The starting design was a 63-residue, three-helix minibinder set against a mostly helical face of a c-type heme family protein from Vaginella massiliensis.

Target sequence: MRMFLYFLPLLYFLFISCSTEKRSQTFEEEEMEELHTIGDSLANKAQLVLLKKLTSAIEKNGTAYAISFCNTKAIALNDSLSDAYQVKISRITDQPRNIDNLIHSYLDKQMYESFRDNPKLYDTITQNNHTYVYYKRINMALPTCIRCHGVVGEDIHHSTQKTLRTYYPQDQATGYKLNDYRALWKIEFEKKF

Starting design: DAIAKSRERRRKLREAAKKRGFSEEVILKLETLDFQTRHALKQGNPEGAEVFAKKMKEEIEKN

Here is the predicted structure of the unmutated complex.
């Protein structure tokens, strides 16, 4: 009887260890499912706010003015949203208009290529040691996008080209067609505080 | 199942917030802060959780 009681604690320890590992995997899966949903909502909000401000700028003073507006305001807008939601919201691309959006990390590069290789991949959530990271595809979804990102000399008006050369002398974000893969929304959630 | 339970929690929180007249923008802020609060508690960081909980309270008081 005493020897049986000592074996019970040892076996219970093994079951607790297995249960803890399985519970930990379920907990992480549950969190990533919830963050996938929150990330989608945040990316849609960020896209809506940016498009609304961009459209308003175009309507007010045309496409060339909208280029200067984006140069001075677009990253600040992402920073304001990041503060409001207590996450990090950014955009990444291998063909930046604003160089600050250039791909910086191995994870970002791998995910950017994965979306390129899989045209039907709309969004995903993944992680590294420090963060959960949500990515959402940005395509050239509207004809209006092509007025700033299309073929120089065909889609982009001369006044807009002049403004692009002034504010973005290193611009790599032209030559796009409707529905082309443009960029990713990136939303980072801290795992550790 | 744990994923179904998590979806149900989110749905209930959204419905309660809608009943209080919060906008979708405020609901999204509250959902994000609620997640971060719960995550900090699960990580054994009640001080971090309190920071996020205070931000939730401030957001509710603004609206």
């Amino acid at each position: 009887m005493r020897m049986f009681l000592y074996f019970l604690p040892l076996l219970y320890f093994l079951f607790i260890s297995c249960s803890t590992e399985k519970r930990s995997q379920t907990f992480e899966e549950e969190e990533m499912e919830e963050l996938h949903t929150i990330g989608d909502s945040l990316a849609n909000k960020a896209q809506l706010v940016l498009l609304k401000k961009l459209t308003s700028a175009i309507e007010k003073n045309g496409t060339a003015y909208a280029i200067s507006f984006c140069n001075t305001k677009a990253i600040a807008l992402n920073d304001s949203l990041s503060d409001a939601y207590q996450v990090k919201i950014s955009r990444i691309t291998d063909q930046p208009r604003n160089i600050d959006n250039l791909i910086h990390s191995y994870l970002d590069k791998q995910m950017y290529e994965s979306f390129r290789d899989n045209p039907k991949l709309y969004d995903t959530i993944t992680q590294n040691n420090h963060t959960y990271v949500y990515y959402k595809r940005i395509n050239m979804a509207l004809p209006t996008c092509i007025r700033c990102h299309g073929v120089v000399g065909e889609d982009i008006h001369h006044s807009t080209q002049k403004t692009l050369r002034t504010y973005y002398p290193q611009d790599q974000a032209t030559g796009y067609k409707l529905n082309d893969y443009r960029a990713l929304w990136k939303i980072e959630f801290e795992k550790k505080f | 199942d744990a994923i179904a339970k998590s979806r149900e929690r989110r749905r209930k929180l959204r419905e309660a917030a809608k009943k209080r007249g919060f906008s979708e923008e405020v609901i999204l802020k509250l959902e994000t802060l609620d997640f971060q609060t719960r995550h900090a508690l699960k990580q054994g960081n009640p001080e971090g959780a309190e920071v996020f909980a205070k931000k939730m309270k401030e957001e509710i008081e603004k609206n």

The binder's first helix lay along an acidic stretch of the target, where binder R7 formed a salt bridge with target E33. The second helix supplied most of the contacts: L28 rested against target S41, L42 and Y85, F35 against target E31, E34, L35 and I38, and Q36 hydrogen-bonded to the backbone of target Q86. From the third helix, F52 reached target Q86 and F193.

All structures and binding changes described here are computed predictions, not experimental observations. Each candidate was made from the baseline, the best design up to that point, and compared with it.

## Candidate 1: I3V and K29L

With I3V and K29L together, the design was predicted to bind more weakly. Binder I3 had lain against target E33, and binder K29 against target Y85. Valine shortened the first side chain, and leucine removed the charge of the second. No reliable pose emerged, and the loss could not be assigned to either change. Neither was kept.

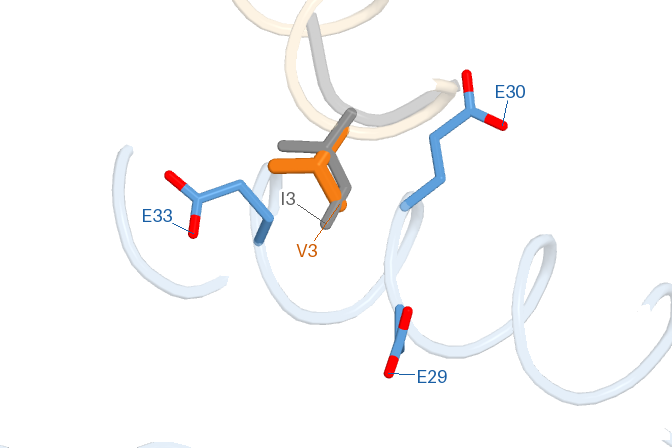
The I3V change near target E29, E30 and E33, with the old side chain gray, the new one orange and target residues blue. Only one of the repeated predictions is pictured each time, with dashes for its possible hydrogen bonds; a bond that most other predictions lack is treated as absent in the text.

## Candidate 2: R7K

R7K left predicted binding about the same. Binder R7's salt bridge to target E33 gave way to simple packing by the lysine. That particular bridge therefore seemed dispensable, perhaps because lysine still placed a positive charge beside an acidic surface. The baseline retained arginine.

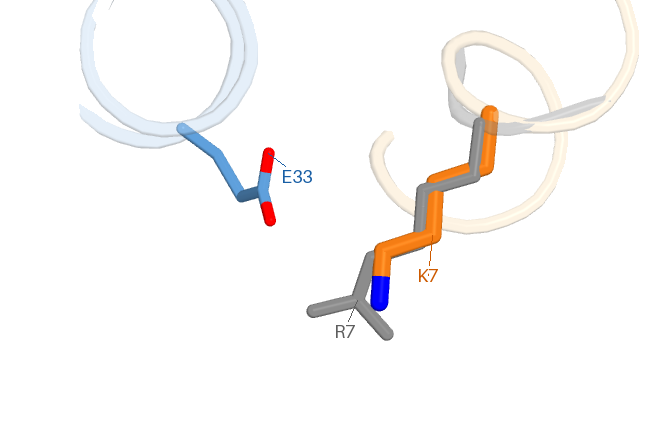
R7K beside target E33.

## Candidate 3: F35M

The F35M candidate was predicted to bind more tightly. Methionine kept the phenylalanine's contacts with target E34, L35 and I38, gave up target E31 and reached target F189. The pose shifted, ending a close approach between the like charges of binder D34 and target E34, while binder H39 moved its hydrogen bond from target E31 to E34. A flexible hydrophobic chain may have let the helix settle better than a rigid ring did. This became the baseline.

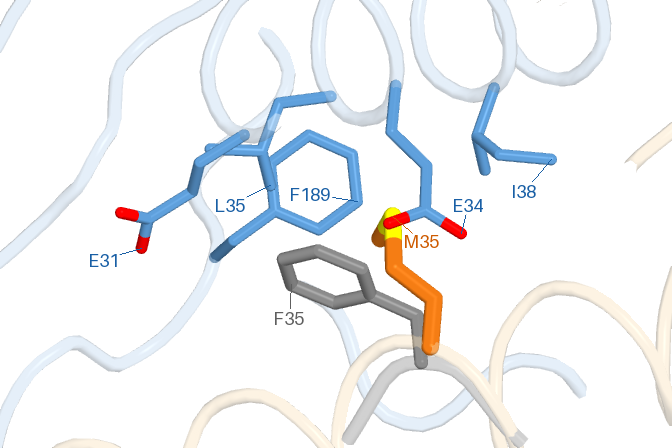
F35M among target E31, E34, L35, I38 and F189.

## Candidate 4: L28F

L28F produced a far poorer predicted binder. The leucine, on the binder's second helix, had nestled among target S41, L42 and Y85, whereas the phenylalanine version could not be placed with confidence. The ring was plausibly too bulky for that spot, and the change was dropped.

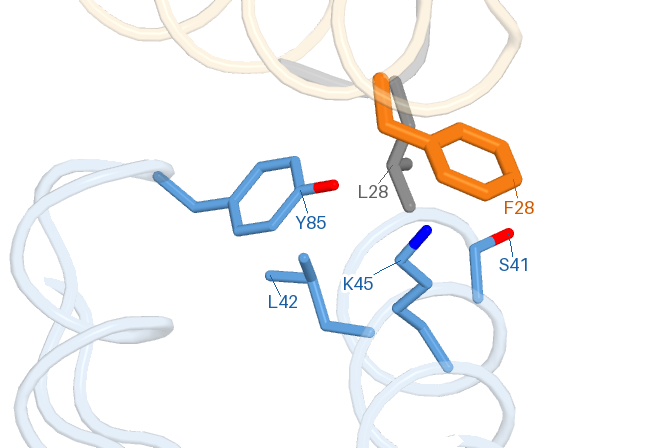
L28F with target S41, L42, K45 and Y85.

## Candidate 5: Q43M

After Q43M, the design was predicted to bind more weakly. In the baseline, binder Q43 had hydrogen-bonded to target Y132 and leaned on target K191. Methionine made no lasting contact with the target, suggesting that this end of the second helix benefited from a polar group able to form hydrogen bonds. Glutamine stayed.

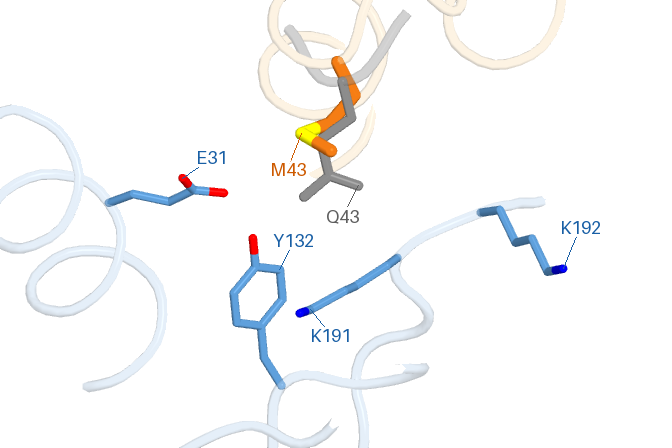
Q43M near target E31, Y132, K191 and K192.

## Candidate 6: L28Y

L28Y gave a poorer predicted binder. The binder adopted a different pose, in which the tyrosine hydrogen-bonded to target Q127 and K191, away from the leucine's site at target S41, L42 and Y85. Together with L28F, this suggested that the original site did not readily accept an aromatic ring. New hydrogen bonds elsewhere did not compensate, and leucine was retained.

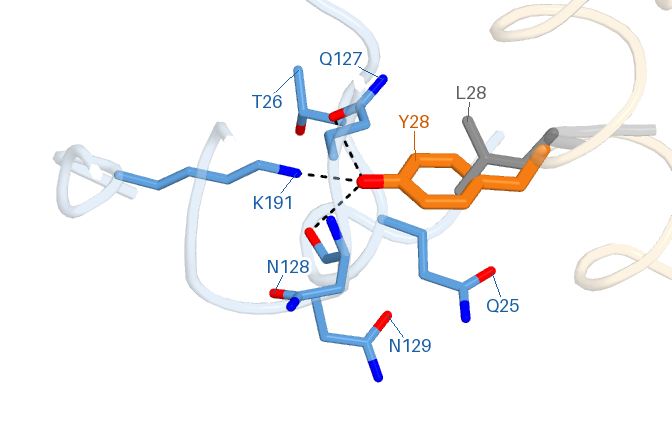
L28Y near target Q127, N128, N129 and K191, with the old binder laid onto the new pose.

## Candidate 7: A2E and F52L

The pair A2E and F52L was predicted to bind more weakly. Binder A2 had touched target E29 and E30; in a shifted pose, the glutamate met target T26, F27 and E30. At binder position 52, leucine held on to target F193 but lost Q86. An added negative charge beside an acidic patch could have been responsible, as could the smaller side chain on the third helix. Both were discarded.

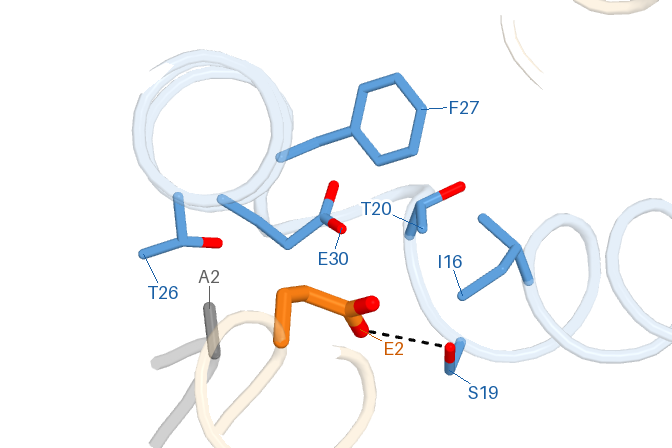
A2E near target T26, F27 and E30, with the old binder laid onto the new pose.

## Candidate 8: Q36V

Q36V made the design a much poorer predicted binder. From the middle of the second helix, binder Q36 had hydrogen-bonded to the backbone of target Y85 and Q86. Valine cannot make those bonds and may have been too short to offer useful packing in exchange, though without a trustworthy pose this remained conjecture. The baseline was unchanged.

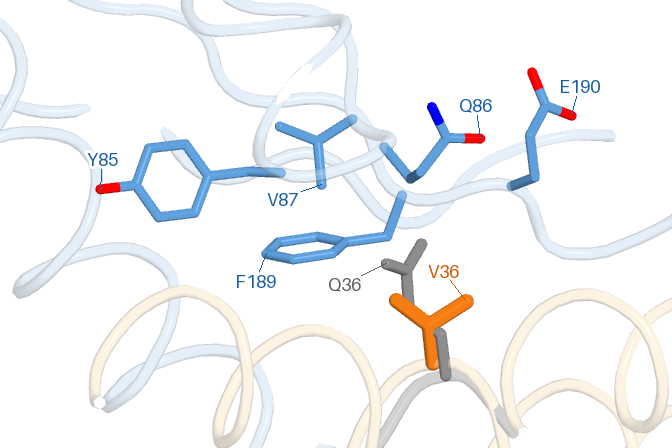
Q36V near target Y85, Q86 and V87, with the variant laid onto the earlier design's pose.

## Candidate 9: I3Y and K55I

Combining I3Y with K55I yielded a design predicted to bind far more weakly. Binder I3 had contacted target E33, and binder K55, on the third helix, target Q86. One change introduced a large ring and the other removed a long, charged side chain. The resulting placement was too uncertain to show which mattered, and neither went forward.

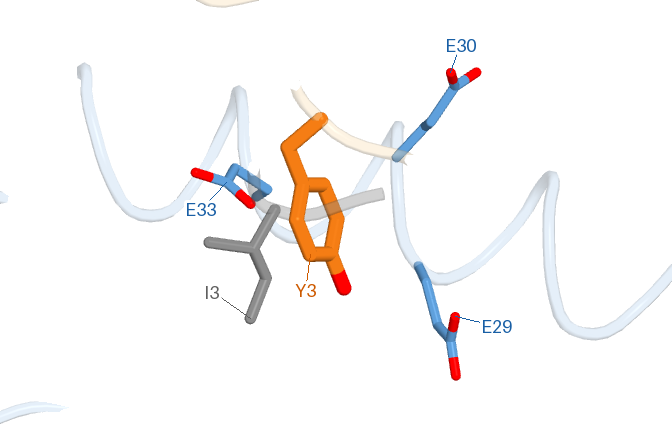
I3Y near target E29, E30 and E33.

## Candidate 10: M35I

M35I was a poorer predicted binder than the baseline. Isoleucine still touched target E34, L35 and I38 but fell short of F189, and neighboring binder H39 lost its contacts with target E34 and L35 while gaining others. Since methionine had now outdone both phenylalanine and isoleucine, a long, unbranched chain appeared to suit this position. Methionine stayed.

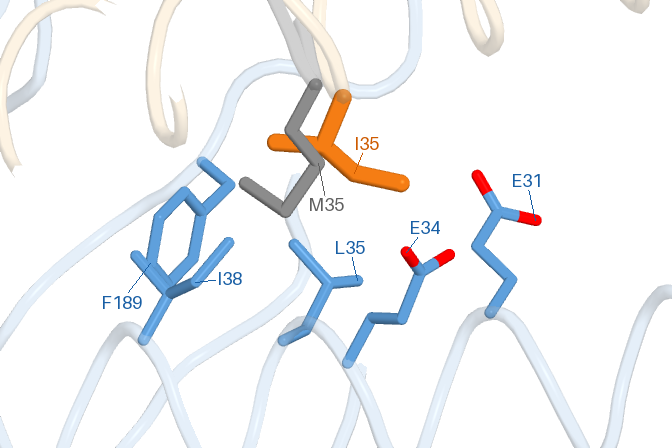
M35I among target E31, E34, L35, I38 and F189.

## Candidate 11: R7M

With R7M, the design was predicted to bind much more weakly. Methionine could not reproduce binder R7's salt bridge to target E33, and no dependable pose was found. Lysine had been tolerated here, so the likely requirement was a positive charge facing the acidic helix; length alone seemed insufficient. The change was rejected.

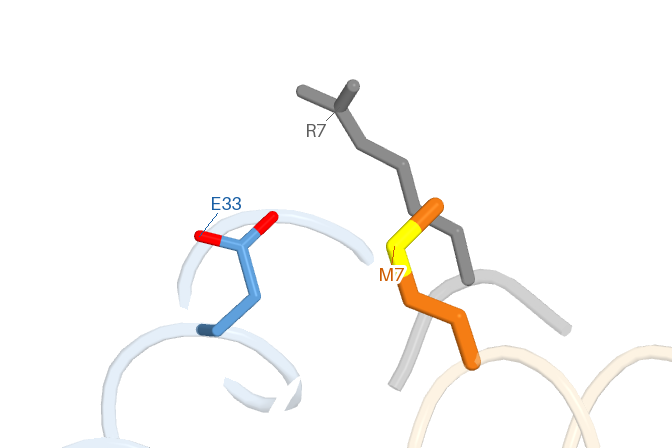
R7M beside target E33.

## Candidate 12: H39M and K42R

H39M and K42R together made a better predicted binder. Binder H39 had touched target E31 and L35 and hydrogen-bonded to E34. In a shifted pose, the methionine lay against target E31, Y132, K191 and F193. At binder position 42, arginine preserved the lysine's contact with target F27 and added a salt bridge to target E31.

Binder S6 also gained a hydrogen bond to target E34, while binder M35 lost its contact with target F189. Either the packing against aromatic residues or the new charge pair could explain the gain, since neither change was tested alone. Both entered the baseline.

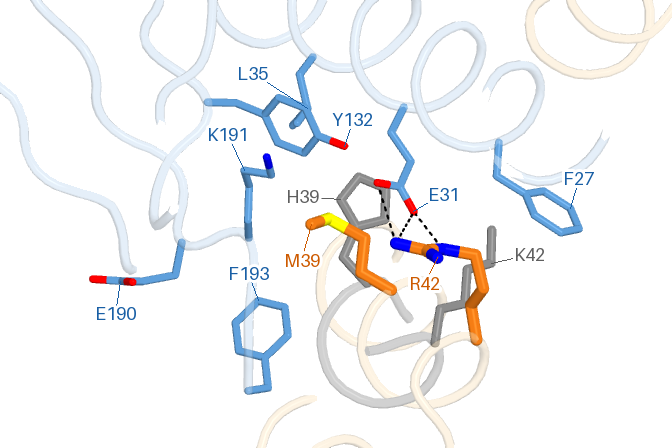
H39M and K42R with target F27, E31, Y132, K191 and F193.

## Candidate 13: R10Q and E31F

The candidate carrying R10Q and E31F was predicted to bind more weakly. Binder R10 had rested on target T37 and hydrogen-bonded to S41; glutamine kept only the T37 contact. At binder position 31, phenylalanine merely grazed target I38, as the glutamate had. Losing the arginine's bond and charge was a plausible cause, but the pair could not be separated. Neither was adopted.

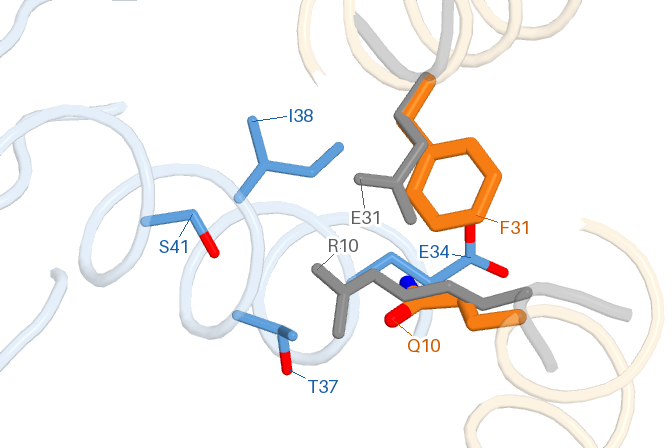
R10Q and E31F near target E34, T37, I38 and S41.

## Candidate 14: T32V

T32V was predicted to bind more tightly. Binder T32 had only brushed target I38, L42, Y85 and V87, whereas valine packed against V87. The swap replaced a hydroxyl with a methyl group at nearly the same size, which probably suited these largely nonpolar surroundings. Binder R10 also gained contact with target I38 and a hydrogen bond to the backbone of T37, although binder M35 lost target I38. This was the new baseline.

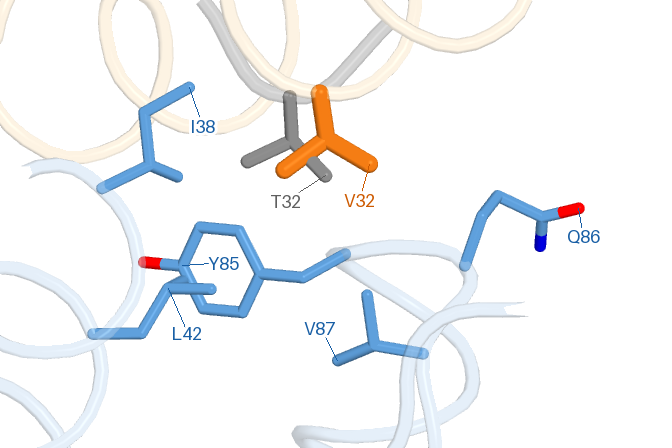
T32V among target I38, L42, Y85 and V87.

## Candidate 15: Q36I

Q36I brought no appreciable change in predicted binding. Isoleucine lost the glutamine's hydrogen bond to the backbone of target Q86 but maintained its packing on target F193, and binder R42 gained a salt bridge to target E30. The backbone bond was thus apparently replaceable here. Isoleucine's extra length might explain the contrast with Q36V, but the baselines differed too. Glutamine was retained.

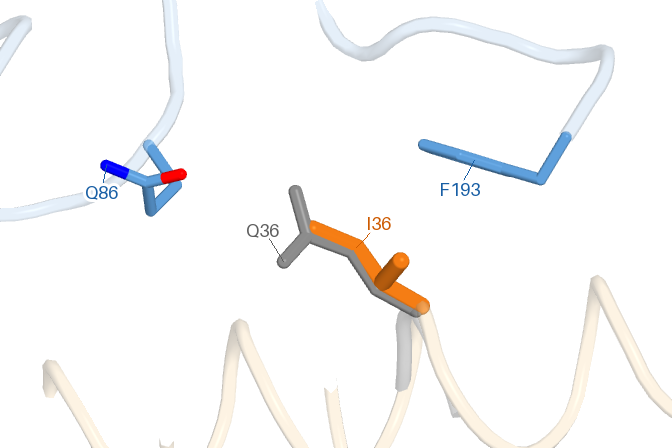
Q36I beside target Q86 and F193.

## What the predictions favored

The best design was candidate 14, carrying T32V, F35M, H39M and K42R. It was a far better predicted binder than the starting design, with a confidently modelled interface.

Final design: DAIAKSRERRRKLREAAKKRGFSEEVILKLEVLDMQTRMALRQGNPEGAEVFAKKMKEEIEKN

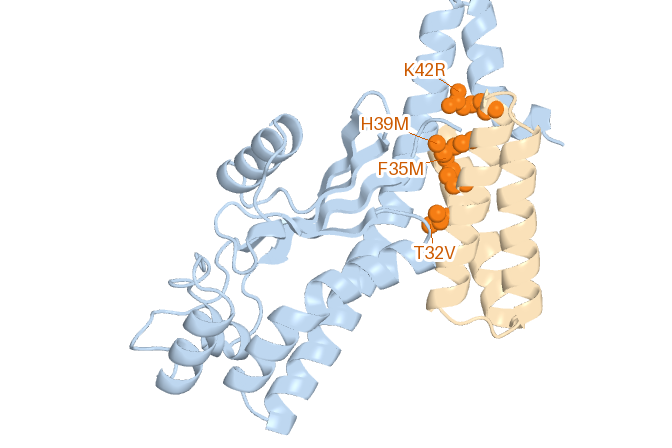
The whole final complex, with the target pale blue, the binder pale orange and the side chains that differ from the start as orange spheres.

The predictions favored nonpolar side chains of well-matched shape along the binder's second helix: leucine at 28 against target L42 and Y85, valine at 32 against target V87, and flexible methionine at 35 against target L35. Methionine at 39, facing target F193, was favored in combination with arginine at 42.

Around these, the modelled interface paired positive binder residues with the target's acidic helix: R7 with E33, R38 with E34 and R42 with E31, with lysine also acceptable at 7. Binder R10 hydrogen-bonded to target T37 and S41, and binder Q43 to the backbone of target K191 and F193. Position 36 accepted glutamine or, in the final setting, isoleucine.

The predictions argued against aromatic rings at binder position 28, phenylalanine or isoleucine at 35, and valine at 36, at least in the earlier setting. They also disfavored trading the charge at 7 or the polar group at 43 for methionine.